# Designing a minibinder for a GatB YqeY domain

Our target was a GatB YqeY domain-containing protein from Lactobacillaceae. The site was a largely helical surface, where charged and polar side chains surrounded a few hydrophobic ones.

Target sequence: MSLLDNLNQDMKTAMKAKDKPTLSVVRMLKSAVMNEQINLGHDLTEDEEIAVLSRELKQRKDSVAEFEKGDRDDLATQTKAEIKVVEKYMPAQLSDDDVKQIVTDTVKDLGAESMADFGKVMGAVMPKLKGQADGKLVNQTVKDLLK

We began with a minibinder of 69 residues: EREELREVIRELRRFVRDIRIYRNEDGLIVARFERREGGRRVERVLEFDDLEDLIRYLFRLLIRLRRRQ

The predicted pose of the binder on its target:
């Protein structure tokens, strides 16, 4: 069942329940999926669905920090509520230890020894994680192992 | 016709072209604009249930665009 199918169902459920905060977020996510499909010229693969969700989540988390700095706690509070809804669609997250183990194993398998291998390691690691890990953690973990 | 909407649109025009906001046949508020992504022009079409949702999205967009310089 595609992300778009799930969003359409949840939109109907939220309408029946008169759950306006959920409906608003689901409608925004549906728009993001449809925009990406138009841009790419095809229906999203599972990996592309995860990429859209990760982008929507990151944009909202970044905005919360800026709204709080800008004395817009009203917008920050509403955005935090949106984050909770978006997180329901994200795949299960790996622990920091799981991420470190996957990166370590990948470095060993590739025989990577230095920062010259950074791109090769990232290219091999990212498909294994499939949106289940924070990109900043992965990046830092690879750098720590190769330096 | 909110004062915040005019303000955020004015700021956004420094970064995006052809921003248009209107209501569609279902009564939803539509925002349509173009921006460059990876050297290509990409059209974004988004639908909102009300004006407050639109304004919140536009502020988020403005924050993101300002951070890119």
């Amino acid at each position: 069942m595609s992300l778009l199918d799930n969003l359409n169902q949840d939109m109907k459920t939220a309408m029946k329940a008169k759950d306006k905060p959920t409906l608003s977020v689901v409608r925004m996510l549906k728009s993001a999926v449809m925009n990406e499909q138009i841009n790419l010229g095809h229906d999203l693969t599972e990996d592309e669905e995860i990429a859209v969700l990760s982008r929507e989540l990151k944009q909202r988390k970044d905005s919360v920090a800026e709204f709080e700095k800008g004395d817009r706690d009203d917008l920050a509070t509403q955005t935090k509520a949106e984050i909770k809804v978006v997180e329901k669609y994200m795949p299960a997250q790996l622990s920091d230890d799981d991420v470190k183990q996957i990166v370590t194993d990948t470095v060993k398998d590739l025989g990577a020894e230095s920062m010259a291998d950074f791109g090769k390691v990232m290219g091999a690691v990212m498909p294994k994680l499939k949106g289940q890990a924070d990109g900043k953690l992965v990046n830092q973990t690879v750098k720590d192992l190769l330096k | 016709e909110r004062e915040e909407l005019r303000e955020v649109i004015r700021e956004l025009r420094r970064f995006v072209r052809d921003i248009r906001i209107y209501r569609n046949e279902d009564g939803l508020i539509v925002a349509r604009f173009e921006r460059r992504e990876g050297g290509r022009r990409v059209e974004r079409v988004l639908e909102f249930d009300d004006l407050e949702d639109l304004i919140r999205y536009l502020f988020r967009l403005l924050i993101r665009l300002r951070r890119r310089q």

All structures and binding effects here were estimated by computation, and none was tested experimentally. Each round made one mutation in the current lead, the best design up to that point.

## The binder's third strand, loop and helices

Round 1 changed F to Y at position 48, in the binder's third strand, where the ring rested on target M28. The variant scored below the starting design and had no reliable placement on the target. A polar hydroxyl may have been unwelcome in this hydrophobic contact.

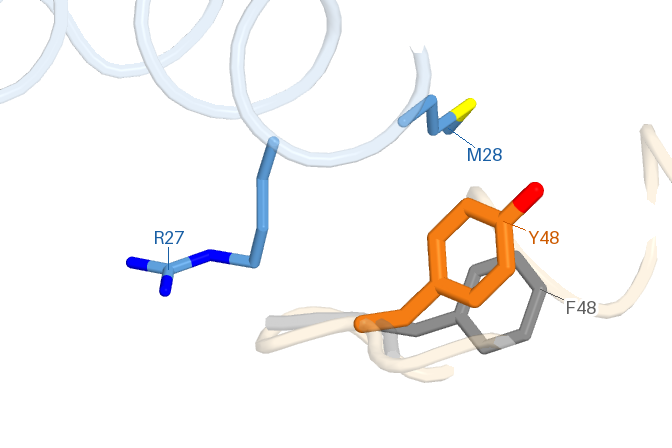
F to Y at position 48, overlaid on the earlier pose near target R27 and M28, with the old side chain gray, the new one orange and target residues blue. Only one of the repeated predictions is pictured each time, with dashes for its possible hydrogen bonds; the text counts only contacts that most of the models share.

Round 2 tried V to E at position 45, a strand residue whose backbone hydrogen-bonded to target N35. It scored about level, and the lead stayed. E45 only grazed target S31, while binder R67 gained a salt bridge to target E66. The side chain here probably mattered little.

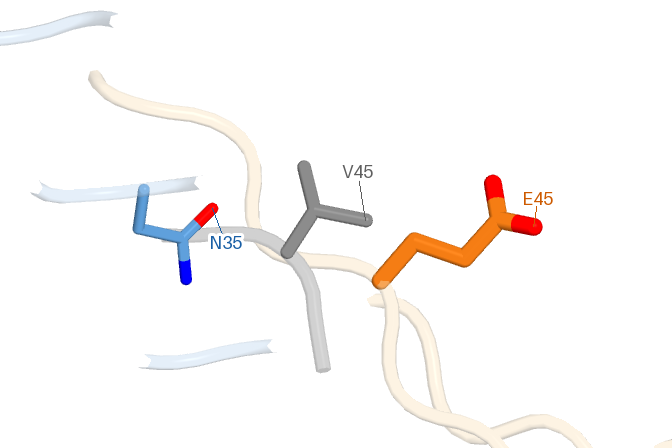
V to E at position 45, beside target N35.

Round 3 took us to the binder's second helix, with D to R at position 53. The aspartate had hydrogen-bonded to target S24. Predicted binding was weaker, and the binder's placement became uncertain. A long, positive side chain likely made a poor substitute for a short acid near target K20.

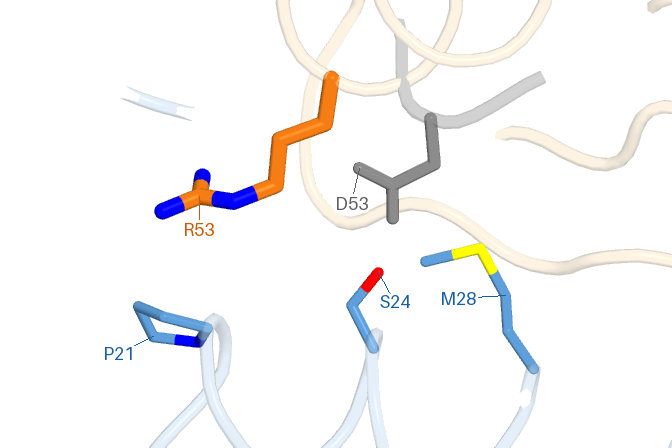
D to R at position 53, with target P21, S24 and M28.

On the same helix, round 4 changed R to E at position 60. The arginine lay against target S63, F67 and the like-charged R60, and formed a salt bridge with target E82. The mutation scored below the lead, with no dependable binding arrangement. Reversing the charge may have traded one repulsion for another, now with E82.

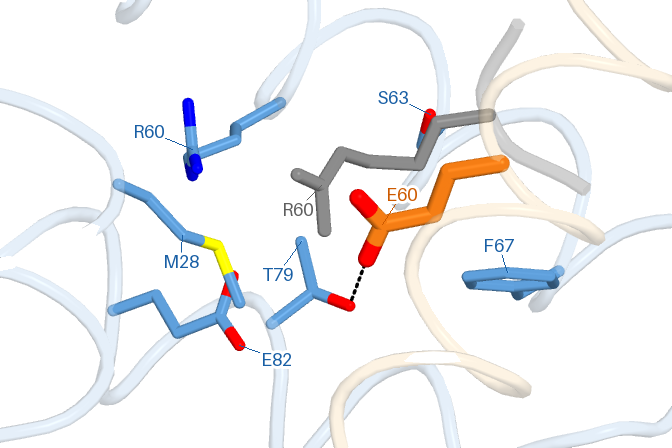
R to E at position 60, among target R60, S63, F67 and E82.

Round 5 made E to I at position 4, in the first helix, where the glutamate paired with R72 on a target loop. This variant was predicted to bind more weakly, and no convincing complex emerged. Isoleucine could not form that salt bridge, a plausible cause.

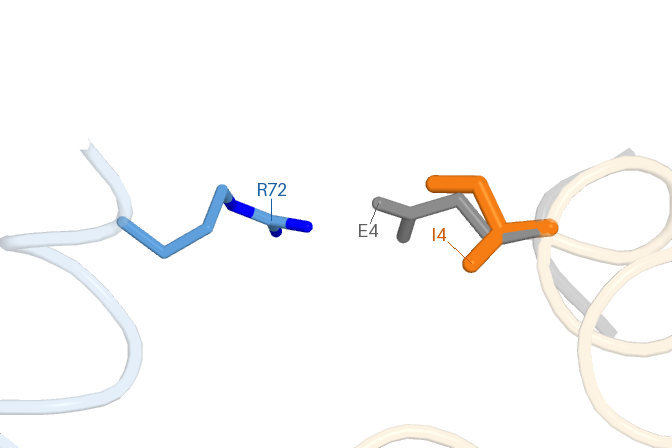
E to I at position 4, overlaid on the earlier pose beside target R72.

In the loop after the third strand, round 6 changed D to W at position 49. The aspartate lay against target R27 and formed a salt bridge with it. The design scored below the lead and could not be placed with confidence. Tryptophan's bulk apparently did not compensate for the missing charge.

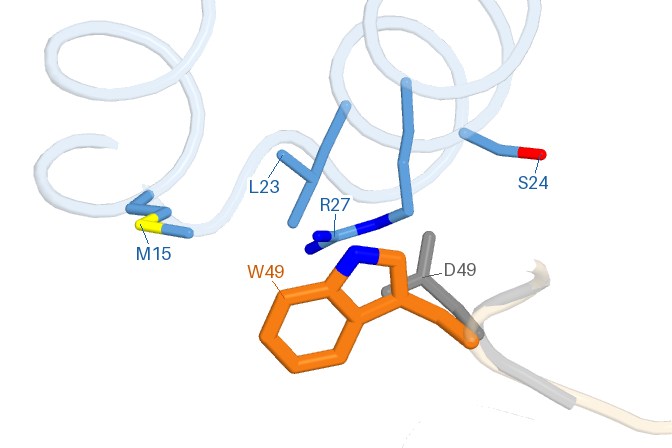
D to W at position 49, overlaid on the earlier pose near target L23, S24 and R27.

Round 7 revisited the partner of target R72, with E to M at position 4. Predicted binding weakened, again without a trustworthy placement. Branched and flexible hydrophobic residues had now fared alike, suggesting that the acid itself mattered.

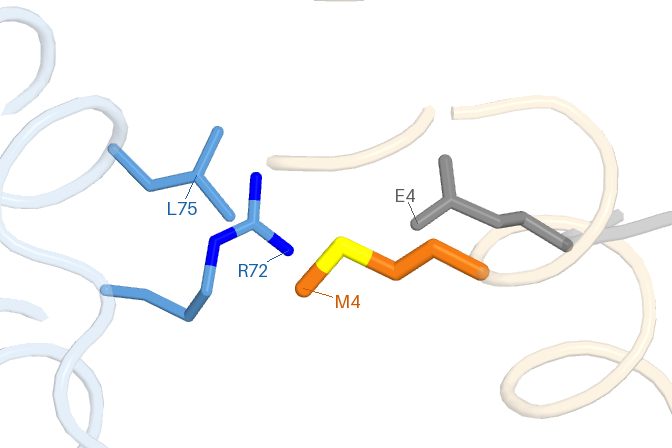
E to M at position 4, near target R72 and L75.

## The middle of the third strand and the second helix

Round 8 changed L to Y at position 46, where the strand's leucine touched target S31. The variant scored far above the starting design and became the current lead. Y46 covered both S31 and A32 of the target. Binder R44 gained a hydrogen bond to the backbone of target N35, binder E47 settled against target R27, and binder R67 paired with target E66, although binder R60 left target F67. A broad ring over small residues probably seated the strand better.

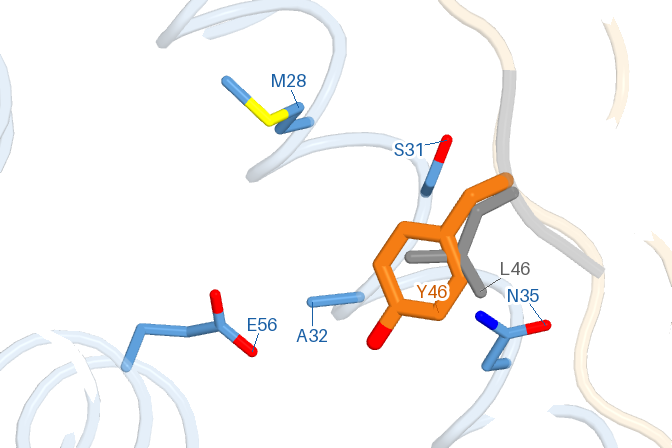
L to Y at position 46, with target S31, A32 and N35.

Round 9 tried R to N at position 56, on the second helix. The arginine hydrogen-bonded to target Q78 and formed a salt bridge with target E82. Predicted binding was much weaker. N56 made hydrogen bonds to target T79 and the backbone of target L75, but the bridge to E82 was gone, as was the one between binder R67 and target E66. Neutral hydrogen bonds seemingly could not replace those charge pairs.

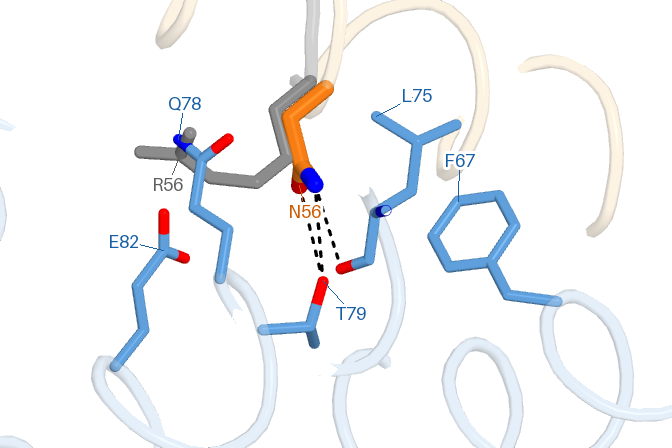
R to N at position 56, with target L75, Q78, T79 and E82.

Round 10 removed a hydroxyl, with Y to F at position 46, over target S31 and A32. It scored about the same, so we kept tyrosine. F46 preserved both contacts, though binder R44 lost its bond to the backbone of target N35. The ring, more than the hydroxyl, appeared to supply the benefit.

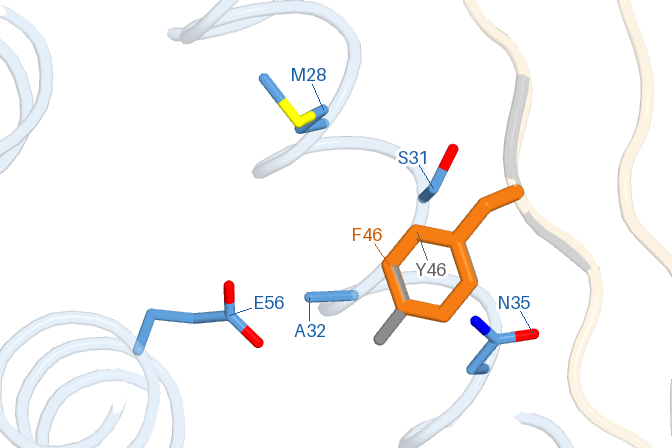
Y to F at position 46, beside target S31 and A32.

Round 11 changed R to W at position 60, where the arginine now touched target Q59, R60 and S63 and still paired with target E82. The variant fell far below the lead. W60 lay against target Q59 and F67 and hydrogen-bonded to target S63, but had no contact with E82. Binder E4 and R44 also lost their polar links to the target. The bulky double ring may have shifted the binder while leaving E82 less well partnered.

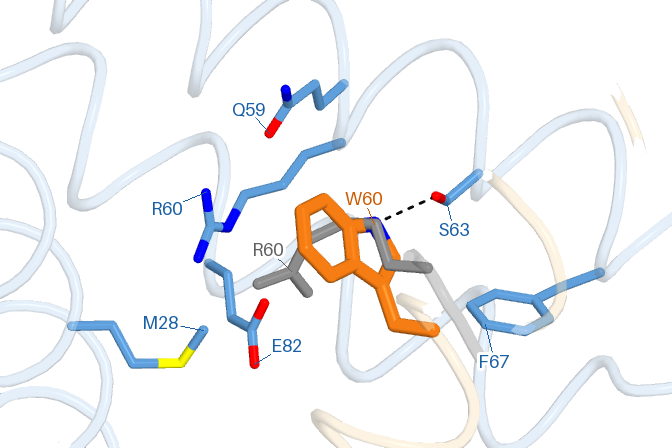
R to W at position 60, among target Q59, S63, F67 and E82.

Next door, round 12 made F to L at position 59, whose ring contacted target F67 and L75. Predicted binding was essentially unchanged, and phenylalanine stayed. L59 touched only F67, which binder R60 now reached too. A smaller hydrophobic residue seemed sufficient here.

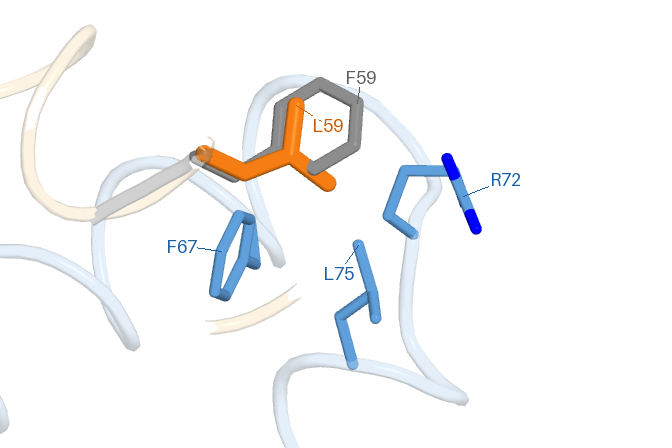
F to L at position 59, near target F67 and L75.

## The third strand along the target's helix

Round 13 changed E to W at position 47. The glutamate lay against target R27, and its backbone hydrogen-bonded to target S31. This design was predicted to bind much more weakly. W47 retained both interactions and also leaned on S31, while binder Y46 slipped off target A32. The contacts did not readily explain so large a drop, though losing a negative charge beside R27 may have contributed.

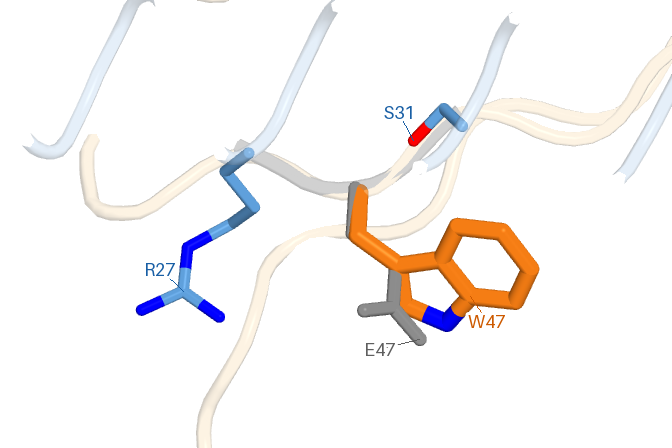
E to W at position 47, with target R27 and S31.

Round 14 repeated F to Y at position 48, against target M28, this time with Y46 present. It scored far below the lead, without a reliable placement. The same direction in both backgrounds suggested that this spot tolerated a hydroxyl poorly.

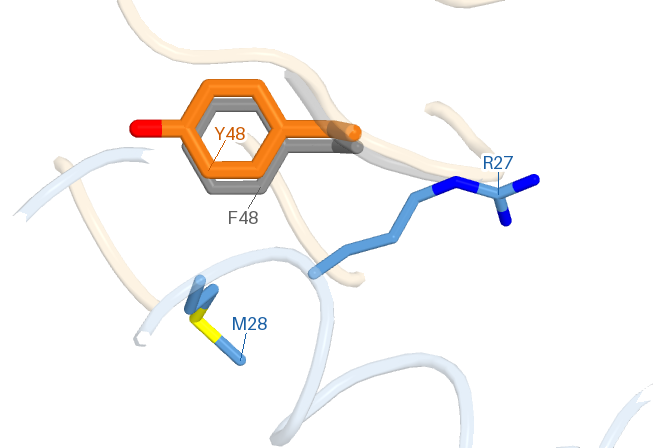
F to Y at position 48, near target R27 and M28.

In round 15, Y to K at position 46 replaced the ring covering target S31 and A32. Predicted binding weakened sharply, and the complex became uncertain. A flexible, charged chain probably could not provide the same flat packing surface.

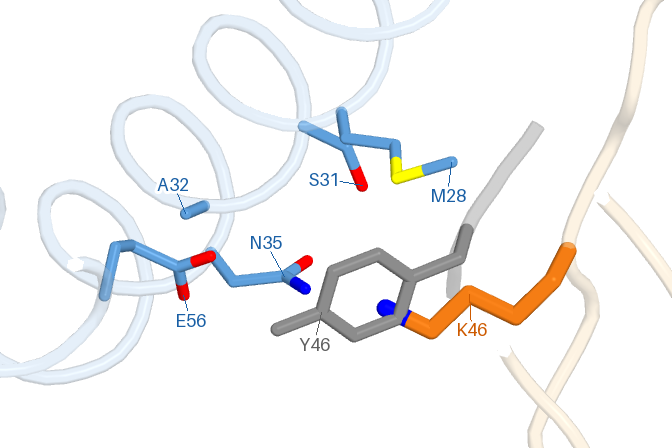
Y to K at position 46, with target M28, S31 and A32.

Round 16 put a different ring over those same target residues, with Y to H at position 46. The variant scored far below the lead. H46 touched target S31 and hydrogen-bonded to target N35, but missed A32, and binder E47 lost its backbone bond to S31. Histidine was perhaps too small and polar to seat the strand as tyrosine or phenylalanine did.

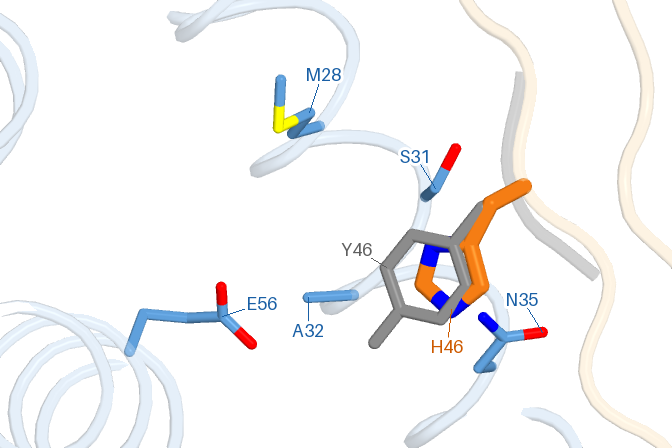
Y to H at position 46, beside target S31, A32 and N35.

## The second helix and the edge of the interface

Round 17 tried R to Y at position 60, where the arginine paired with target E82 and touched target Q59, S63 and the like-charged R60. The variant was predicted to bind more tightly and became the current lead. Y60 kept those neighbors, added target F67 and T79, and hydrogen-bonded to T79 and E82. Binder D53 and Y57 also reached target M28, although binder Y46 left target A32. Tyrosine likely relieved the repulsion while still offering E82 a partner, which glutamate and tryptophan had not done.

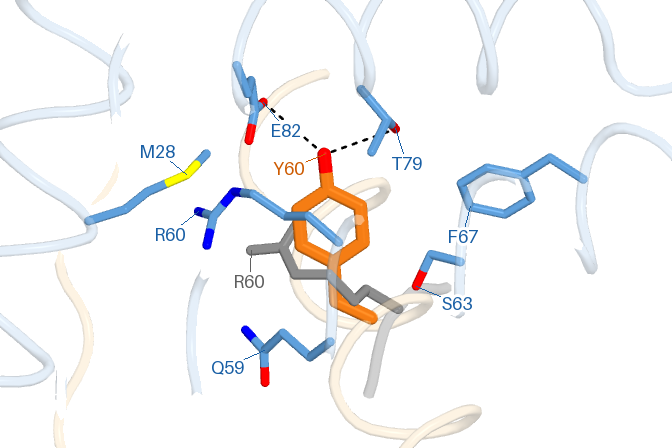
R to Y at position 60, among target R60, F67, T79 and E82.

One helical turn along, round 18 changed I to R at position 63, which nestled against target D62, S63, E66 and F67. It scored far below the lead and yielded no credible placement. Despite the nearby acids, this position probably needed compact, hydrophobic packing against F67.

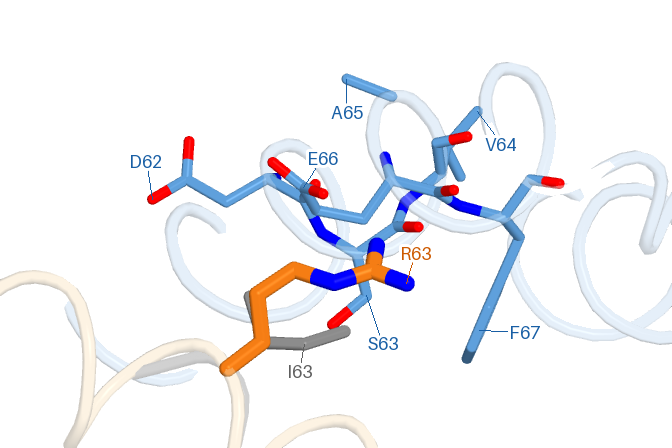
I to R at position 63, overlaid on the earlier pose near target D62, S63, E66 and F67.

Round 19 made V to D at position 42, a third-strand residue that only brushed target N39. It scored about level with the lead, which we retained. D42 made similarly faint contact, so the position likely contributed little.

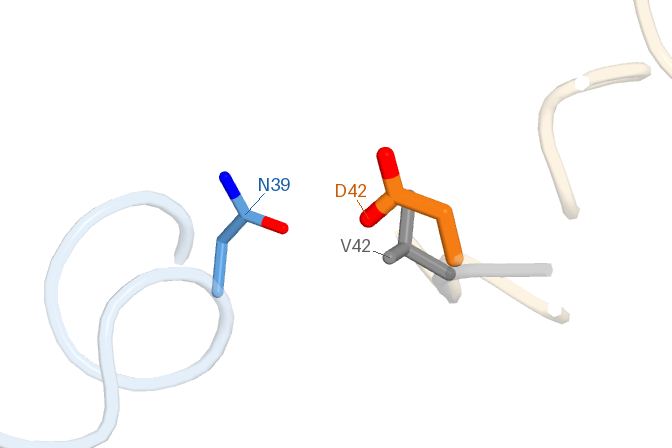
V to D at position 42, beside target N39.

## The whole interface

The best design came from round 17 and carried two mutations, L to Y at position 46 and R to Y at position 60. It scored far above the starting design, with a confidently modeled interface.

Final sequence: EREELREVIRELRRFVRDIRIYRNEDGLIVARFERREGGRRVERVYEFDDLEDLIRYLFYLLIRLRRRQ

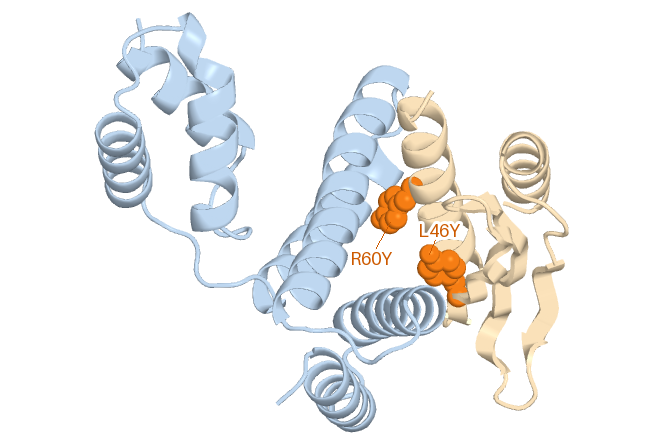
The final complex, with the target pale blue, the binder pale orange and the side chains that differ from the start as orange spheres.

The predictions favored a binder that laid a strand and a helix against this target. On the strand, they preferred tyrosine or phenylalanine at position 46, over target S31, and phenylalanine at 48, against target M28. On the helix, they favored tyrosine at 60, combining packing with hydrogen bonds to target T79 and E82. Beside target F67, they supported isoleucine at 63 and either phenylalanine or leucine at 59.

Around that core, the predictions favored keeping the binder's charged residues: E4 for target R72, E47 and D49 for target R27, D53 for target K20 and S24, and R56 for target E82. Positions 42 and 45 accepted acids with little effect. The changes to avoid, by these models, were removing or reversing those surrounding charges, lysine or histidine at 46, a hydroxyl at 48, glutamate or tryptophan at 60, and arginine at 63.